Researcher: The target is an N-acetyltransferase domain-containing protein from Arcobacteraceae.

Target sequence: MNLQFKELQKEDIKEVILLINQAYRGEKKDKAWTTESHILDGIRVNEDMMEEILKEKETKTYIAKIDNKIVGTIQVKLDGESIHVGLFAVDTKSQASGIGKKLLEFAENSATKLWQKSIFLIEVISTRTELMQYYIRRGYQNTNSFIEFPKSEHWTPNTNEELKLLVLKKTI

Starting minibinder sequence: MTREELDREYVEMWRELDEAGVPDPSEWSEEARELAREIWERILRFDGSEEEAREILRLMRRLMELLLR

Modeller: Every structure and binding effect discussed here is computed rather than measured.

Researcher: The first trial changes Val11 to Ala and Arg15 to Asn in the binder's first helix. Val11 grazes target Ile136, while Arg15 has no steady contact. What happens?

Modeller: The pair is computed to be unfavorable. The variant cannot be placed reliably on the target, so its contacts offer no explanation.

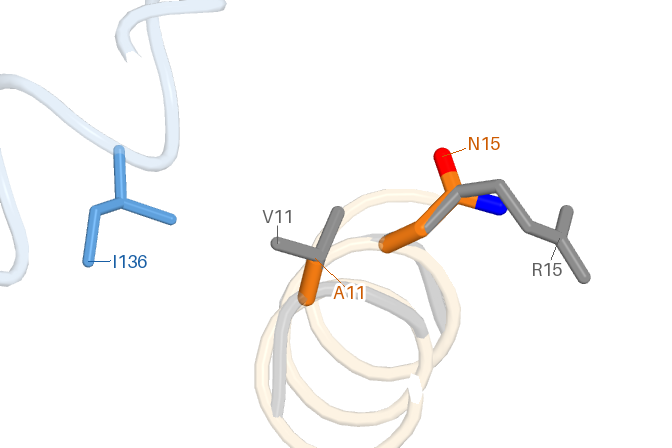
Val11 to Ala and Arg15 to Asn are overlaid on the earlier pose near target Ile136, with old side chains gray, new ones orange and target residues blue. Throughout, dashed lines are the polar contacts of just the one model drawn; some don't hold up in repeat predictions, and the text doesn't count them.

Researcher: What about Tyr10 to Pro with Leu44 to His? Tyr10, in helix 1, rests against target Ile136, and Leu44, in helix 2, against target Ser126 and Phe146.

Modeller: The modelled interaction gets much weaker, with no dependable binding position. Proline may disrupt the helix, and histidine may be too polar beside the target's phenylalanine.

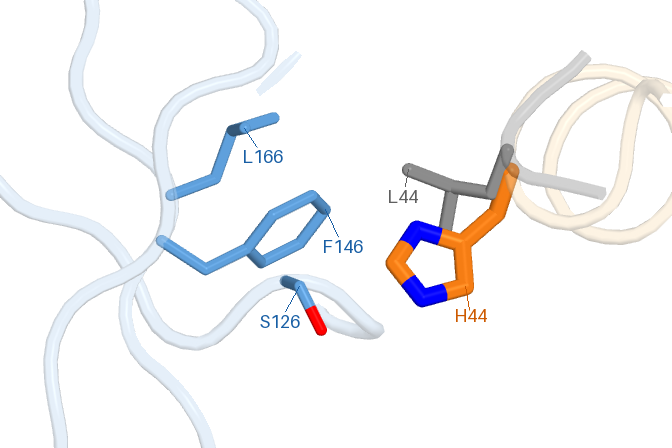
Leu44 to His is overlaid on the earlier pose near target Ser126, Phe146 and Leu166.

Researcher: And Arg3 to His with Asp7 to Leu? Early in helix 1, Arg3 leans on target Asn144, and Asp7 hydrogen-bonds to it.

Modeller: This greatly underperforms the starting design in silico, and its placement is uncertain. Leucine's side chain cannot hydrogen-bond and histidine has less reach than arginine, so either could loosen this end.

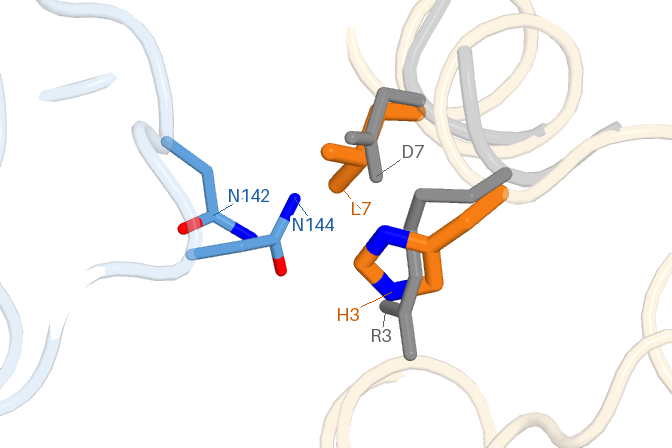
Arg3 to His and Asp7 to Leu are overlaid on the earlier pose near target Asn142 and Asn144.

Researcher: Next come Arg3 to Thr and Trp40 to Phe. Arg3 meets target Asn144. Trp40, in helix 2, nestles against target Thr129, Met132 and Leu166 and hydrogen-bonds to the backbone of Ser126.

Modeller: These are computed to be strongly unfavorable, and no clear arrangement emerges. Phenylalanine remains aromatic but is smaller and lacks tryptophan's hydrogen-bonding NH. That may matter, though shortening Arg3 could contribute.

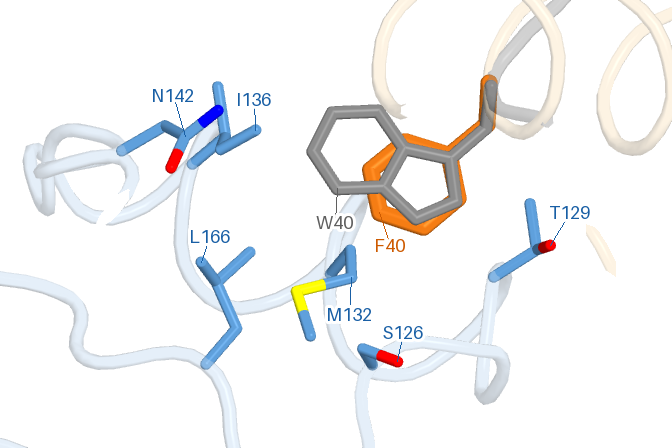
Trp40 to Phe is overlaid on the earlier pose near target Ser126, Thr129, Met132 and Leu166.

Researcher: How do Tyr10 to Leu, against target Ile136, and Leu44 to Tyr, against target Ser126 and Phe146, fare?

Modeller: They underperform by a wide margin in silico, leaving the geometry unresolved. Leucine may cover the target's isoleucine less well than a flat ring, while tyrosine may crowd the space at position 44.

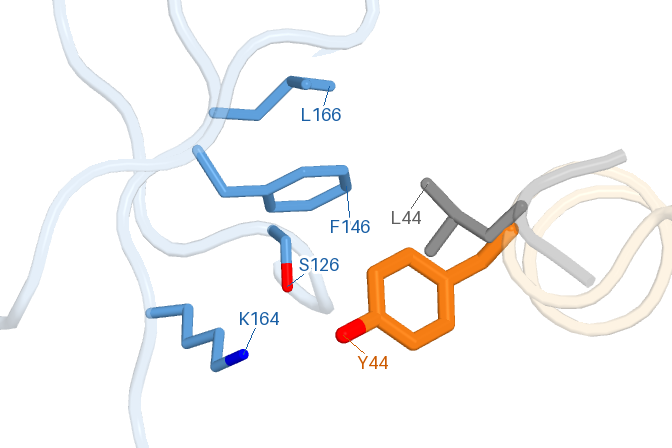
Leu44 to Tyr is overlaid on the earlier pose near target Ser126, Phe146, Lys164 and Leu166.

Researcher: What of Ala36 to Arg with Trp40 to Gly? Ala36, also in helix 2, brushes target Thr129 and Gln133, beside the patch Trp40 covers.

Modeller: The modelled interaction gets far weaker, without a trustworthy placement. Glycine removes the whole ring system and probably destabilizes the helix, and arginine may not fit alanine's space.

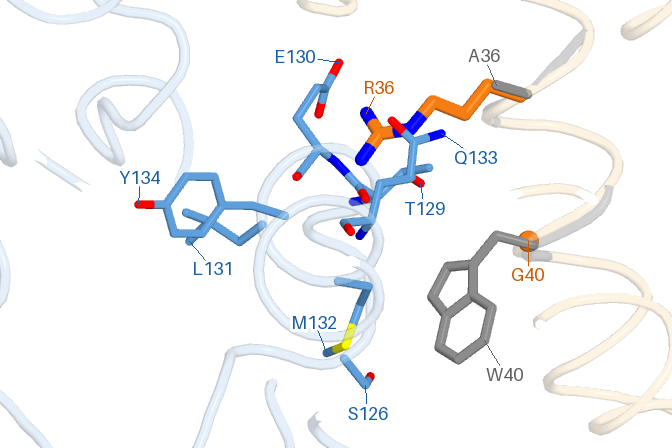
Ala36 to Arg and Trp40 to Gly are overlaid on the earlier pose near target Ser126, Thr129, Met132 and Gln133.

Researcher: The loop between those helices takes Ser26 to Pro and Trp28 to Phe. Ser26 just reaches target Trp33, and Trp28 has no consistent partner. What follows?

Modeller: The modelled interaction gets much stronger, and both substitutions enter the best design so far. Pro26 lies against target Trp33. Binder Asp18 gains a salt bridge to target Arg138, and the backbones of binder Val22 and Pro23 gain hydrogen bonds to target Arg137. Proline rings suit aromatic faces, and this one may also stiffen the loop into a matching shape. Phe28 has no steady contact but could influence that shape too.

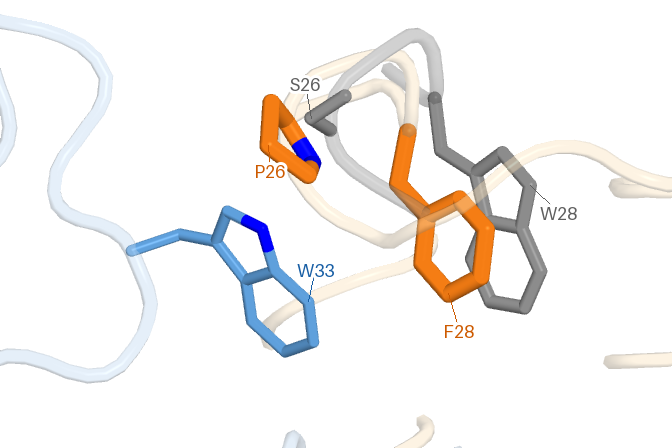
Ser26 to Pro and Trp28 to Phe are shown with target Trp33.

Researcher: On that design, what do Val11 to Ala and Leu66 to Ile do? Val11 now presses on target Ile136, while Leu66, in helix 3, has no lasting target contact.

Modeller: They are computed to be favorable, and both are carried forward. Ala11 only skims target Ile136 and Ile66 gains no partner, so the contacts do not explain the gain. The same alanine appeared in an unfavorable pair earlier, suggesting that the accompanying changes matter.

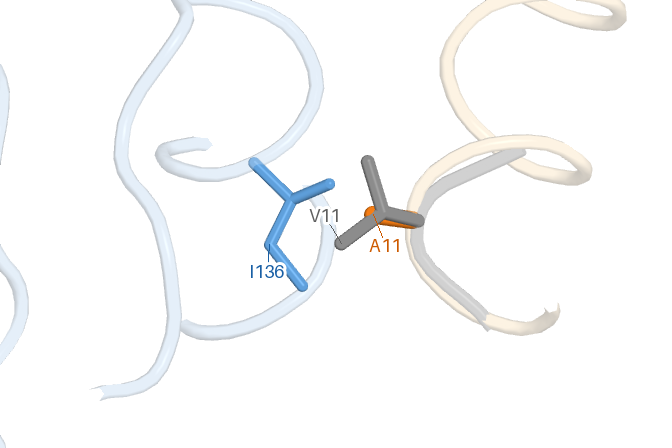
Val11 to Ala is shown with target Ile136.

Researcher: What about Arg15 to Lys with Pro25 to Asn? Arg15 now lightly touches target Ile136, Gly139, Tyr140 and Gln141. Pro25, in the loop, sits against target Trp33, Glu130 and Gln133.

Modeller: The variant greatly underperforms the best design so far in silico. Lys15 holds no steady contact. Asn25 keeps target Glu130 and Gln133, even hydrogen-bonding to the latter, but loses Trp33. Ring packing and loop rigidity may be worth more than that bond.

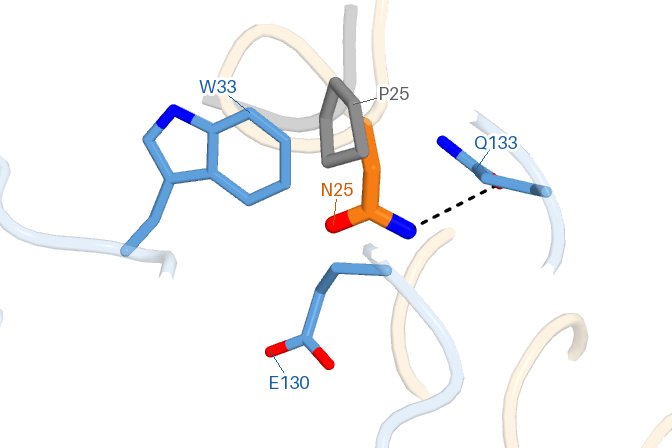
Pro25 to Asn is shown with target Trp33, Glu130 and Gln133.

Researcher: And Arg3 to Asn with Tyr10 to His? Arg3 now both touches and hydrogen-bonds to target Asn144, while Tyr10 covers target Ile136.

Modeller: The modelled interaction gets weaker. Asn3 loses its hold, and His10 meets target Met132 instead. Binder Asp7 and Trp14 pick up contacts with target Asn142 and Ile136 respectively, apparently too little to offset the smaller side chains.

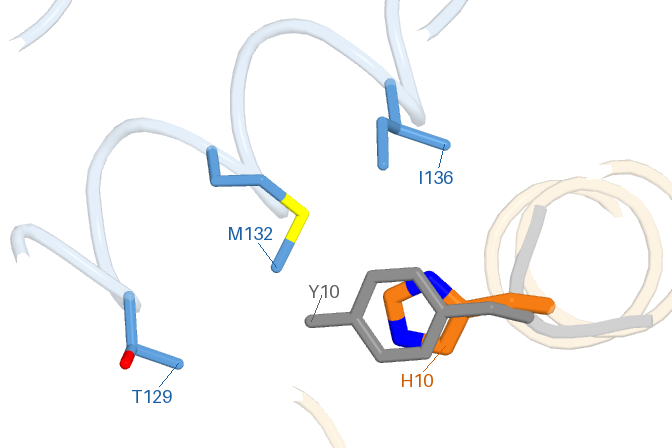
Tyr10 to His is shown with target Thr129, Met132 and Ile136.

Researcher: Another trial pairs Tyr10 to Val, again beside target Ile136, with Val22 to Gln, where the loop backbone bonds to target Arg137.

Modeller: That is computed to be highly unfavorable. Val10 loses steady contact and Gln22 scarcely reaches target Arg137. The binder shifts, gaining some contacts but losing the hydrogen bonds from its Asp7 to target Asn144 and its Pro23 to target Arg137. Valine is probably too short at position 10, and glutamine may reshape the loop.

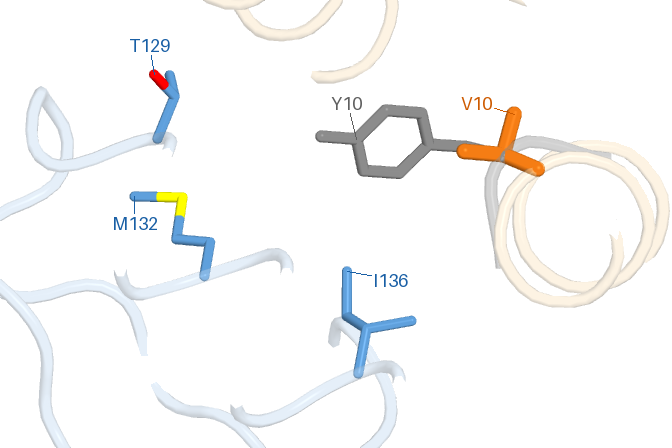
Tyr10 to Val is shown with target Thr129, Met132 and Ile136.

Researcher: How about Val22 to Trp with Trp40 to Leu? Val22 has that backbone bond, and Trp40 engages target Ser126, Thr129, Met132 and Leu166.

Modeller: It underperforms severely in silico. Trp22 preserves the backbone bond, but Leu40 retains only target Thr129 and Met132. The binder moves, and its Asp24 trades a salt bridge with target Arg137 for one with Arg138. Like phenylalanine and glycine, leucine lacks tryptophan's breadth and ring NH, a plausible common cause.

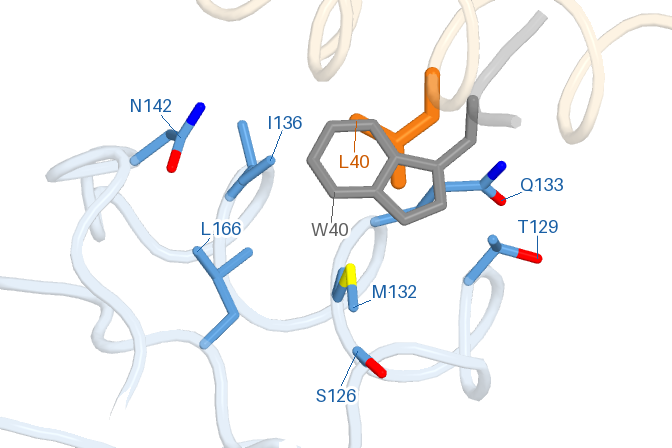
Trp40 to Leu is shown with target Ser126, Thr129, Met132 and Leu166.

Researcher: What comes of Tyr10 to Pro with Arg37 to Lys? Tyr10 rests on target Ile136, and Arg37, in helix 2, grazes target Thr129.

Modeller: The modelled interaction gets much weaker. Both new residues sit against those same partners, but the binder shifts. Its Arg3 stops packing against target Asn144, and its Pro25 leaves target Glu130 and Gln133. Proline may distort helix 1, with effects well beyond its own site.

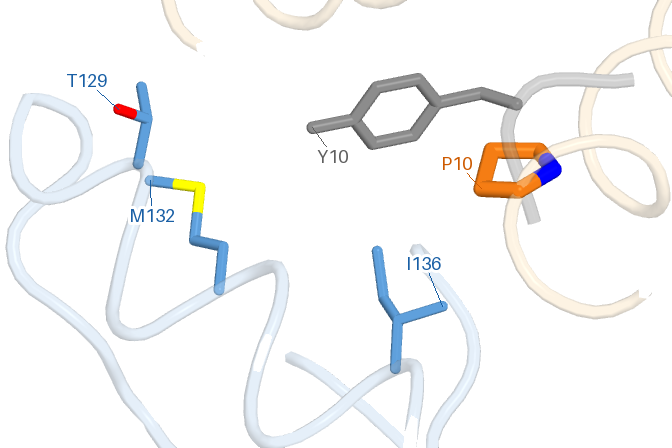
Tyr10 to Pro is shown with target Thr129, Met132 and Ile136.

Researcher: And Pro23 to Leu with Pro26 to Lys? In the loop, Pro23's backbone bonds to target Arg137, and Pro26 lies on target Trp33.

Modeller: The pair is computed to be very unfavorable, with no reliable placement. Removing both prolines probably loosens the loop, and flexible lysine may fit the target's tryptophan poorly.

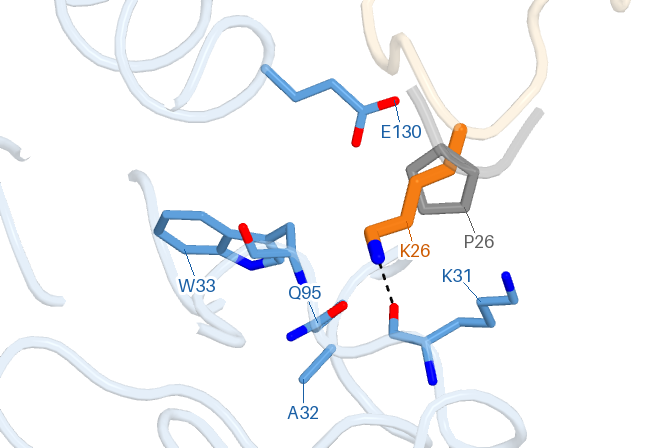
Pro26 to Lys is shown with target Lys31, Ala32, Trp33, Gln95 and Glu130.

Researcher: What about Ala11 to Val with Phe28 to Tyr? Ala11 skims target Ile136, and Phe28, in the loop, has no regular partner.

Modeller: This underperforms in silico. Val11 regains its packing against target Ile136 and Tyr28 hydrogen-bonds to target Gln133 and Arg137, while binder Arg3 loses packing against target Asn144. The contacts do not clearly explain the result.

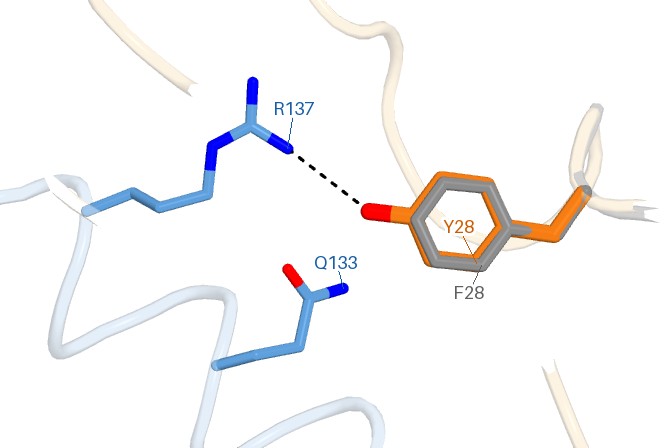
Phe28 to Tyr is shown with target Gln133 and Arg137.

Researcher: Which design is best overall?

Modeller: The one carrying Val11 to Ala, Ser26 to Pro, Trp28 to Phe and Leu66 to Ile. It far outperforms the start in silico, and its interface is predicted with confidence.

Final sequence: MTREELDREYAEMWRELDEAGVPDPPEFSEEARELAREIWERILRFDGSEEEAREILRLMRRLMEILLR

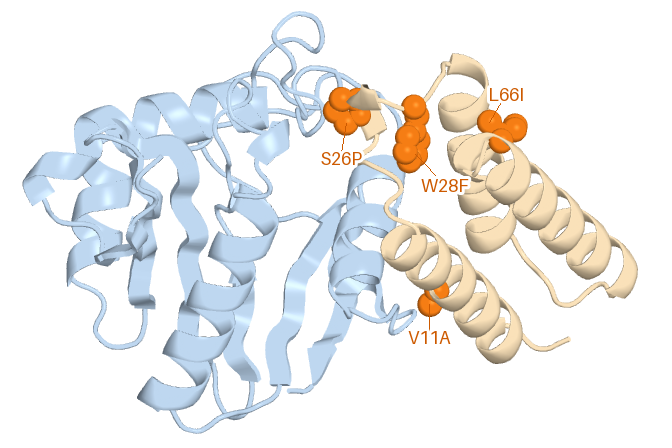
The final complex shows the target in pale blue and the binder in pale orange, with side chains that differ from the start as orange spheres.

Researcher: What does this target want from a binder?

Modeller: The predictions favor large aromatics on the binder's helices: Trp40 covering target Thr129, Met132 and Leu166 while bonding to the Ser126 backbone, Tyr10 on target Ile136, and Trp14 on target Gln133 and Arg137. Alongside, binder Leu44 meets target Thr127, and polar Arg3 and Asp7 hydrogen-bond to target Asn144.

They also favor a proline-rich loop, with Pro25 and Pro26 against target Trp33 and the backbone at positions 22 and 23 bonded to target Arg137. The binder's acidic Asp18 and Asp24 pair with that arginine, and Asp18 also with target Arg138.

The predictions argue against shrinking Tyr10 or Trp40, putting proline in helix 1, replacing the loop prolines, or giving up the contacts with target Asn144. Because the substitutions came in pairs, each of these preferences remains an inference.